Scientist: This site on the N-terminal domain of a bacterial PadR transcription regulator mixes exposed nonpolar surface with charges of both signs. How does a helical minibinder suit both?

The target: MRTAVLAVVADGPRHGYEIIQEITGRSGGQWKPSPGSVYPMLSQLEDEGLVRSEQTEGRRVVHLTEEGTRHVEEHRAELDAVWAPFAEDAEAAESDPATGLVTELGRLAAAARQVAEAGSEAQVASATEALTEARKALYRLLAE

The starting binder: SEELARLEEEARREYLEEFAKQQEVLERLEERFRRDEPRMSEEEKRRLFQTADEAFERGSRKKRRFLRYRRERRRERARERRQ

Here is the predicted structure of the unmutated complex.
């Protein structure tokens, strides 16, 4: 997901729906990212300093930063390769039940980052406890 | 300074409030999109996403403001330790 979103933004400024359309189109319909996965990924890329959201000519778009441009140039081959799996069989795309799980993990990661950056010590401690319990619950599922 | 500390705390609260609104917007968008997407035109999808794009941009602005004050306050404290 991260590499695909970055590849799309590298080709020009985009808003969130356009990013979804581009990934869907470039994957031949095999990969249809949800809004709930794309926006947390944009937040992560912005925190890493690779993209920025701003209003340009009355439009709110996401574009590369200067650091993002350097990153793309250094990783061009990796960015180009993200589409290769979809070139072989455009008809193989199916809804994957794990997609919802991965989406929720992305949302959780974004929330945890915000608590870590802007939360009180008490809020950080509570979030750490919540994540610990979630991790244990997942392992219990796998042990069944 | 006391004023810089107050500005940082105000910016922190505003950012966290906007982030919470962002999450609500995304949850509603995901539900609406999952439920109604097959019957929506491309224009309807663009309008539905416009609210999320606006919330994301507002959140980005408020986060940058908060981080600016936090950075400035850290620089001030570093100078005070040298004295």
């Amino acid at each position: 997901m991260r590499t695909a979103v970055l590849a799309v933004v590298a080709d020009g400024p985009r808003h969130g729906y356009e990013i979804i359309q581009e990934i869907t189109g470039r994957s031949g319909g095999q990969w249809k990212p949800s809004p709930g996965s794309v926006y947390p990924m944009l937040s992560q890329l912005e925190d890493e300093g690779l993209v920025r959201s701003e209003q340009t000519e009355g439009r709110r778009v996401v574009h590369l930063t200067e650091e993002g441009t350097r990153h793309v140039e250094e990783h061009r081959a990796e960015l180009d390769a993200v589409w290769a799996p979809f070139a072989e069989d455009a008809e193989a795309a199916e809804s994957d039940p794990a997609t919802g799980l991965v989406t929720e993990l992305g949302r959780l990661a974004a929330a945890a980052r915000q608590v870590a950056e802007a939360g009180s010590e008490a809020q950080v401690a509570s979030a750490t406890e919540a994540l610990t319990e979630a991790r244990k619950a997942l392992y219990r599922l796998l042990a069944e | 300074s006391e004023e810089l500390a107050r500005l940082e705390e105000e910016a922190r609260r505003e950012y966290l409030e906007e982030f919470a609104k962002q999450q609500e917007v995304l949850e509603r968008l995901e539900e609406r999109f999952r439920r109604d997407e097959p019957r929506m035109s491309e224009e309807e999808k663009r309008r539905l996403f416009q609210t999320a794009d606006e919330a994301f941009e507002r959140g980005s602005r408020k986060k940058r403001r908060f981080l600016r004050y936090r950075r400035e306050r850290r620089r001030e404290r570093a100078r005070e330790r040298r004295q």

Colleague: We can compare mutants, each built on the current lead. All structures and outcomes here are computed, not measured.

Scientist: Binder F66, on helix 2, rests against target A118. Gain, loss or no change from F66A?

Colleague: No predicted change, so F66 stays. Alanine makes no lasting contact, suggesting that the ring adds little.

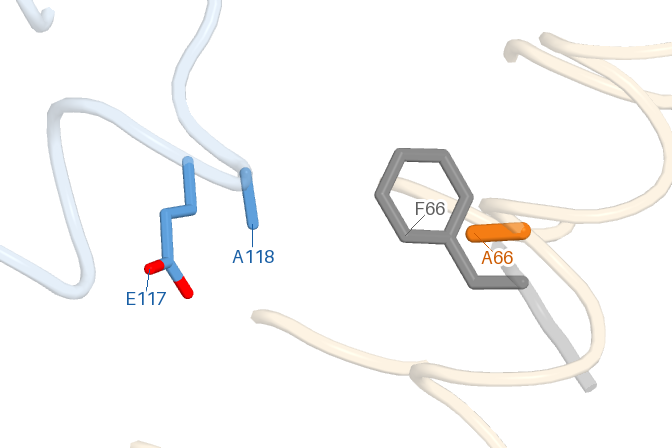
F66A near target E117 and A118, with the old side chain gray, the new one orange and target residues blue. Dashes in these pictures mark polar contacts in a single prediction; the description keeps to bonds found in a majority of the models.

Scientist: Binder K63 forms salt bridges with target D47 and E117. In which direction does K63H push predicted binding?

Colleague: Downward. The mutant cannot be placed reliably. Histidine, shorter and mostly uncharged, probably cannot bridge the two acids.

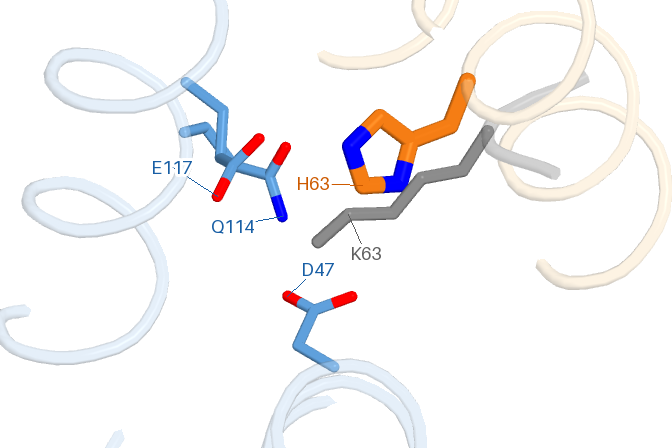
K63H near target D47, Q114 and E117.

Scientist: Binder D53 hydrogen-bonds to target Y39 and the G16 backbone, while F66 meets target A118. Label D53V+F66Y as gain, loss or neutral.

Colleague: A predicted loss, with no dependable pose. Valine's side chain cannot make those hydrogen bonds, but either mutation could contribute.

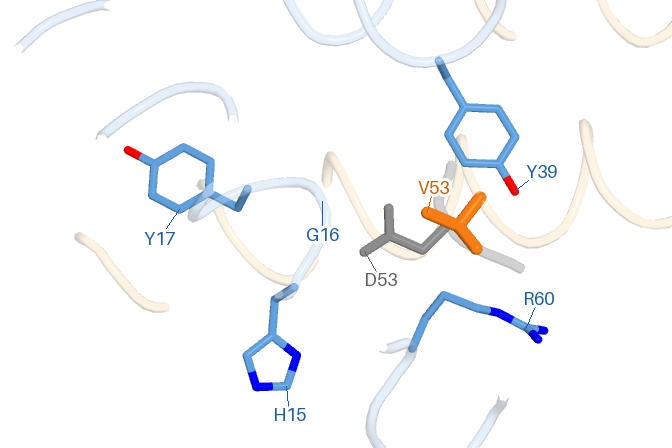
D53V near target G16, Y39 and R60.

Scientist: Binder L29, on helix 1, touches target P35, and R46, on helix 2, has no regular partner. Before I order L29V+R46N, does it hurt binding?

Colleague: No, it is predicted to help, and becomes the current lead. Valine still touches P35, asparagine grazes target H15, Y17 and R59, and binder E57 gains a hydrogen bond to target S53. These contacts don't clearly explain the gain or single out either mutation.

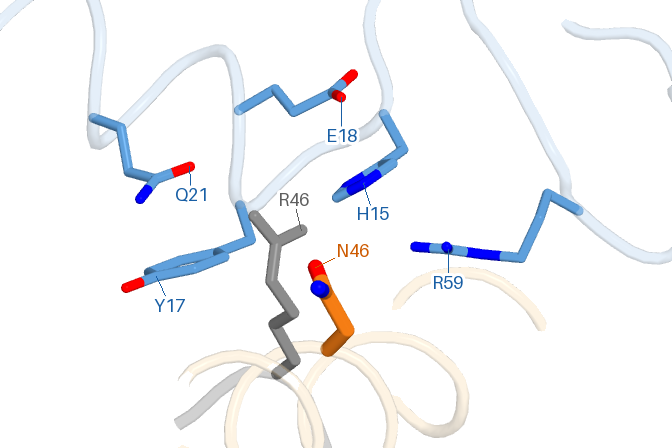
R46N near target H15, Y17 and R59.

Scientist: In that lead, F33 on binder helix 1 leans on target Y17. Say what F33W does to the interaction.

Colleague: It tightens the modelled interaction greatly and is carried forward. Tryptophan reaches target S34 and P35 as well as Y17, so its larger ring probably covers this patch more fully.

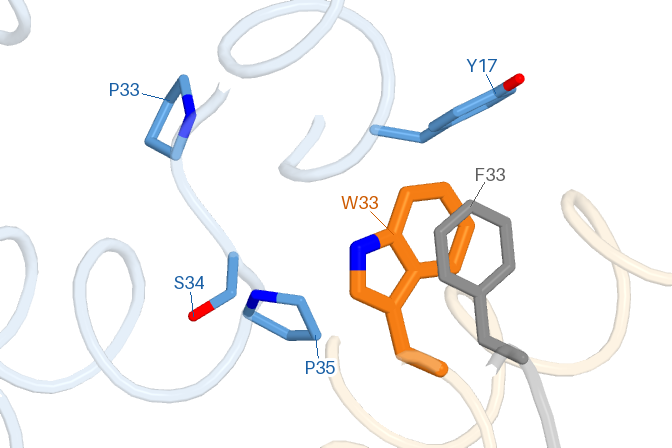
F33W near target Y17, S34 and P35.

Scientist: Nearby, binder E30 hydrogen-bonds to target S34 and the G36 backbone. Gain, loss or no change from E30D?

Colleague: A computed loss. Aspartate keeps the G36 bond and pairs with target R107, but lets go of S34. Binder S60 also loses its bond to target E46. Either lost bond might contribute.

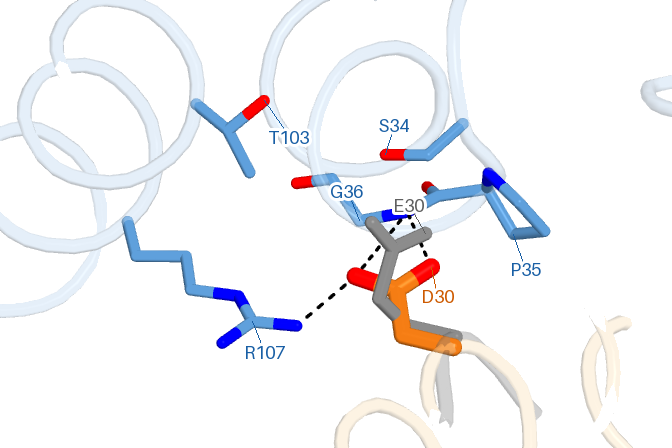
E30D near target S34, G36 and R107.

Scientist: Binder R12 hydrogen-bonds to the target's A118 backbone, and binder K45 lies against target Y17. Which way does R12M+K45I push binding?

Colleague: Downward, in the prediction. Isoleucine still meets Y17, but methionine finds no stable contact, and binder E42 loses its bond to Y17. A new salt bridge from binder E37 to target K32 apparently doesn't compensate. The mutations' effects can't be separated.

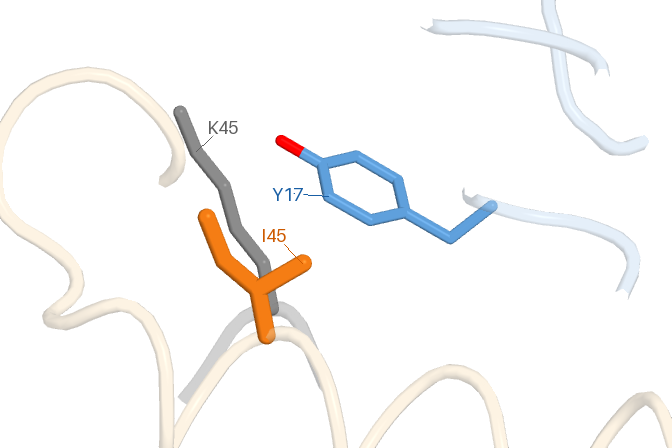
K45I beside target Y17.

Scientist: F56, on binder helix 2, sits against target Y39 and S43. Is F56Q a gain, a loss or neutral?

Colleague: A predicted gain, and it joins the current lead. Glutamine keeps contact with Y39 while hydrogen-bonding to its backbone and to target S43 and R60. This spot seems to reward an amide that satisfies polar groups a phenyl ring only covers.

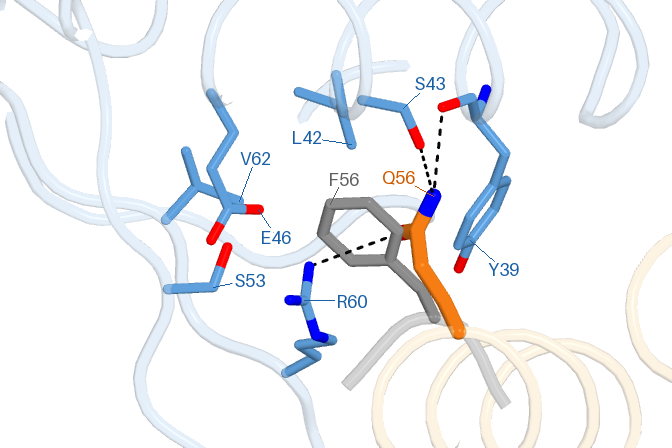
F56Q near target Y39, S43 and R60.

Scientist: Binder D53 now forms a salt bridge with target R59 and hydrogen bonds with Y39 and the R60 backbone. Before D53N goes on the order sheet, does it hurt?

Colleague: Yes, predicted binding suffers badly, and the pose becomes uncertain. Asparagine is nearly the same size but neutral, which points to the negative charge as important.

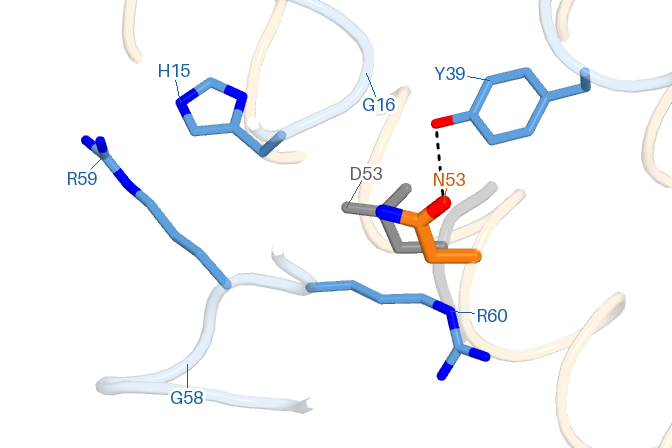
D53N near target Y39, R59 and R60.

Scientist: Binder E57 touches target Q55 and pairs with target R60. What does E57D do to the interaction?

Colleague: Nothing notable; the modelled interaction holds, and E57 stays. Aspartate keeps both contacts, so a shorter acid seems sufficient.

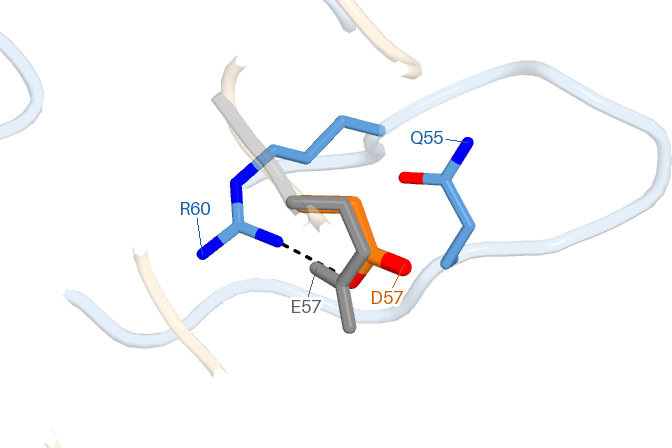
E57D near target Q55 and R60.

Scientist: F49, on binder helix 2, nestles among target Y17, I20, P35 and Y39. Gain, loss or no change from F49D?

Colleague: A large predicted loss. Aspartate hydrogen-bonds to Y39 and the Y17 backbone and pairs with target R59, but no longer reaches I20. Binder L26 also loses packing on P35 and Y39. The new polar bonds probably cannot repay the cost of stripping water from a charge in this hydrophobic pocket.

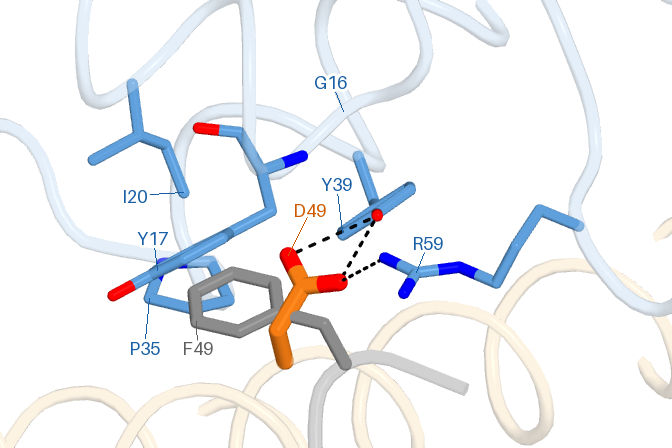
F49D near target Y17, I20, P35, Y39 and R59.

Scientist: Binder Y15 lies on target Q114 and A118, hydrogen-bonding to Q114, and binder A52 touches target Y39. In which direction does Y15F+A52S push binding?

Colleague: Sharply downward, by prediction. Both positions keep their packing, but the Q114 bond disappears, as does binder Q56's bond to the Y39 backbone. Removing one hydroxyl, adding another against Y39, or both could be responsible.

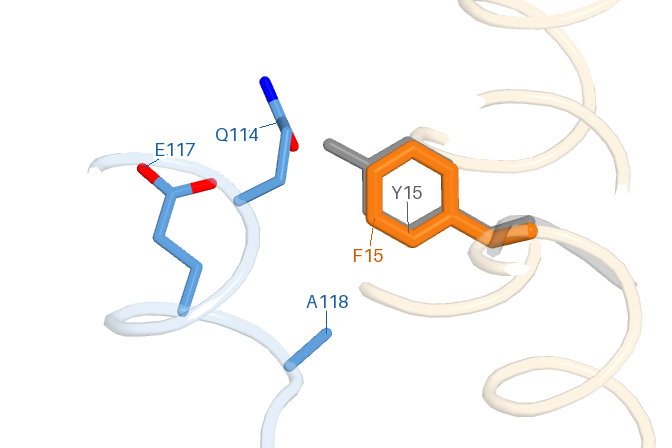
Y15F near target Q114, E117 and A118.

Scientist: Binder S60 now hydrogen-bonds to target R60. Label S60V as gain, loss or neutral.

Colleague: A computed loss, although binder R64 gains a salt bridge to target E46. Valine only brushes target E46 and R60, and the missing hydroxyl is a likely cause.

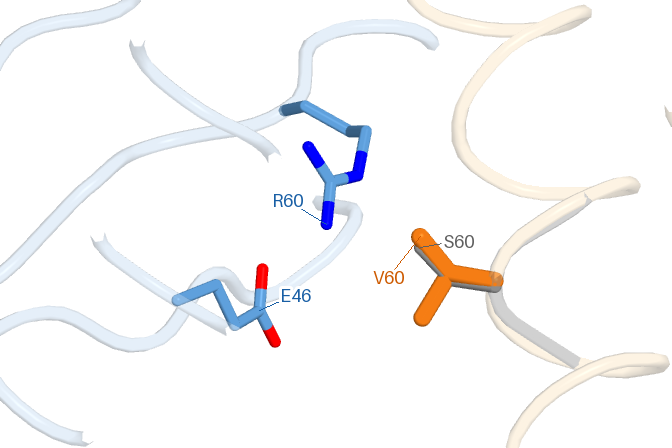
S60V near target E46 and R60.

Scientist: Binder K63 still bridges target D47 and E117. Before I order K63N, does it hurt binding?

Colleague: Yes, binding is expected to suffer. Asparagine holds neither acid. As with histidine, it probably lacks the necessary reach and charge.

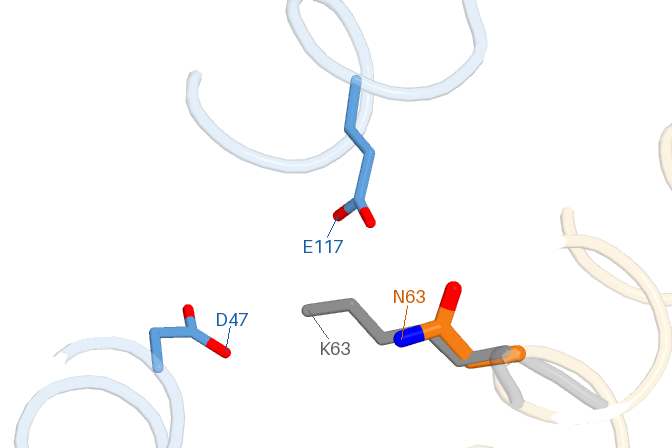
K63N near target D47 and E117.

Scientist: Binder W33 covers target Y17, S34 and P35. Say what W33K does to the interaction.

Colleague: It loosens the predicted interaction severely, leaving no trustworthy pose. A flexible, charged chain presumably cannot replace a broad ring against tyrosine and proline.

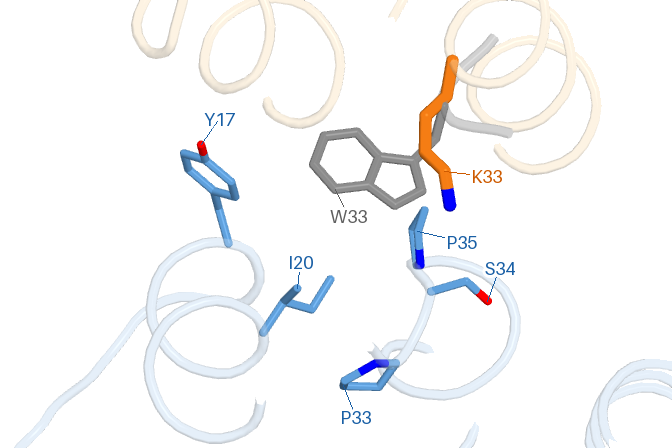
W33K, laid onto the earlier design's pose, near target Y17, S34 and P35.

Scientist: Binder Q56 bonds to target S43, R60 and the Y39 backbone, while binder E57 touches target Q55 and pairs with R60. Gain, loss or no change from Q56N+E57I?

Colleague: A large computed loss. Asparagine keeps the S43 and R60 bonds but falls short of Y39. Isoleucine touches Q55 and R60 without a salt bridge. Lost reach and lost charge may both count.

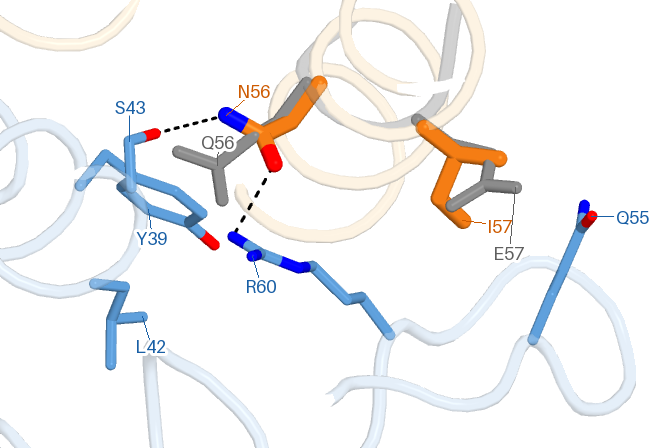
Q56N+E57I near target Y39, S43, Q55 and R60.

Scientist: Take binder E57 alone, with those same contacts. Which way does E57H push binding?

Colleague: Downward, in the model. Histidine hydrogen-bonds to target Q55 but gives up the R60 salt bridge, and binder D53 loses its bond to the R60 backbone. Since aspartate is tolerated here, charge seems to matter more than length.

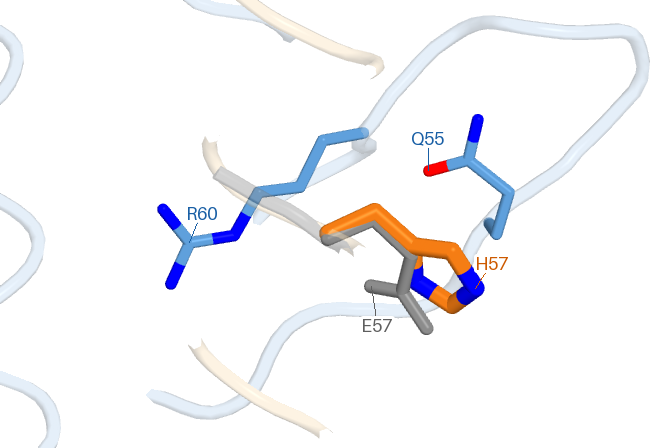
E57H near target Q55 and R60.

Scientist: Binder E30 still bonds to target S34 and the G36 backbone. Label E30D as gain, loss or neutral on the current lead, which now carries Q56.

Colleague: Neutral, by prediction, so E30 stays. Aspartate keeps both bonds this time and pairs with target R107, though binder Y15 loses its bond to target Q114. Retaining S34 may explain why the same mutation fares differently in this background.

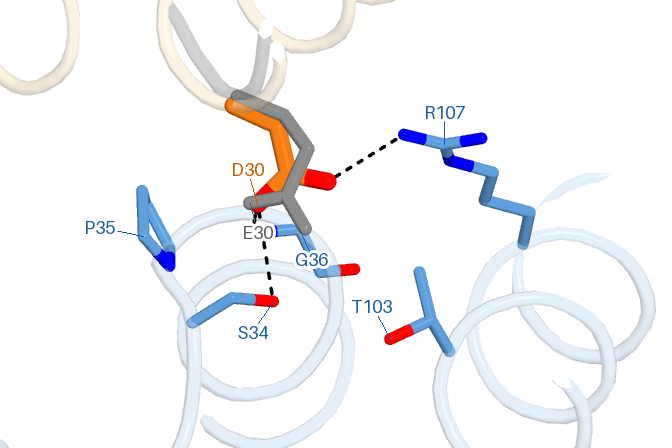
E30D near target S34, P35, G36 and R107.

Scientist: Which design ranks best overall?

Colleague: The one carrying L29V+F33W+R46N+F56Q. It is predicted to bind far better than the start, with a confidently modelled interface.

Its sequence: SEELARLEEEARREYLEEFAKQQEVLERVEERWRRDEPRMSEEEKNRLFQTADEAQERGSRKKRRFLRYRRERRRERARERRQ

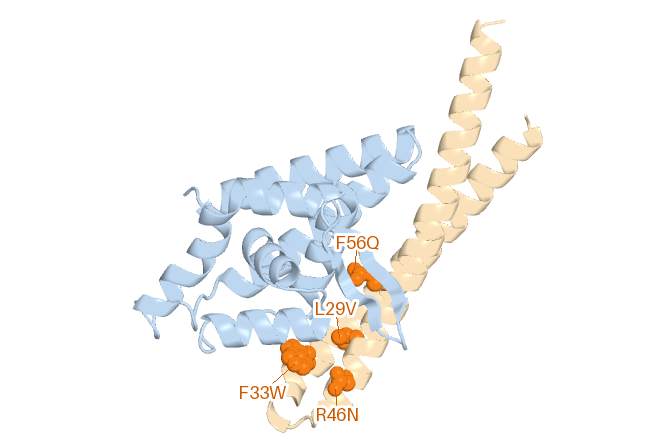
The whole final complex, with the target pale blue, the binder pale orange and side chains that differ from the start as orange spheres.

Scientist: What does this target want from a binder?

Colleague: The predictions favor aromatic rings around target Y17 and P35, with tryptophan at binder position 33 and phenylalanine at 49. Further along helix 2, they favor matched polar chemistry: aspartate at 53 facing target R59, glutamine at 56 reaching target Y39, S43 and R60, either acid at 57 and serine at 60 beside target R60, and lysine at 63 between target D47 and E117.

Glutamate is the safer choice at binder position 30, while 66 tolerates alanine. Binder R12, Y15, K45 and A52 are prudent to keep, though that evidence comes only from paired mutations. Above all, the predictions argue against replacing the rings at 33 and 49 with charged side chains, or removing the charges at 53, 57 and 63.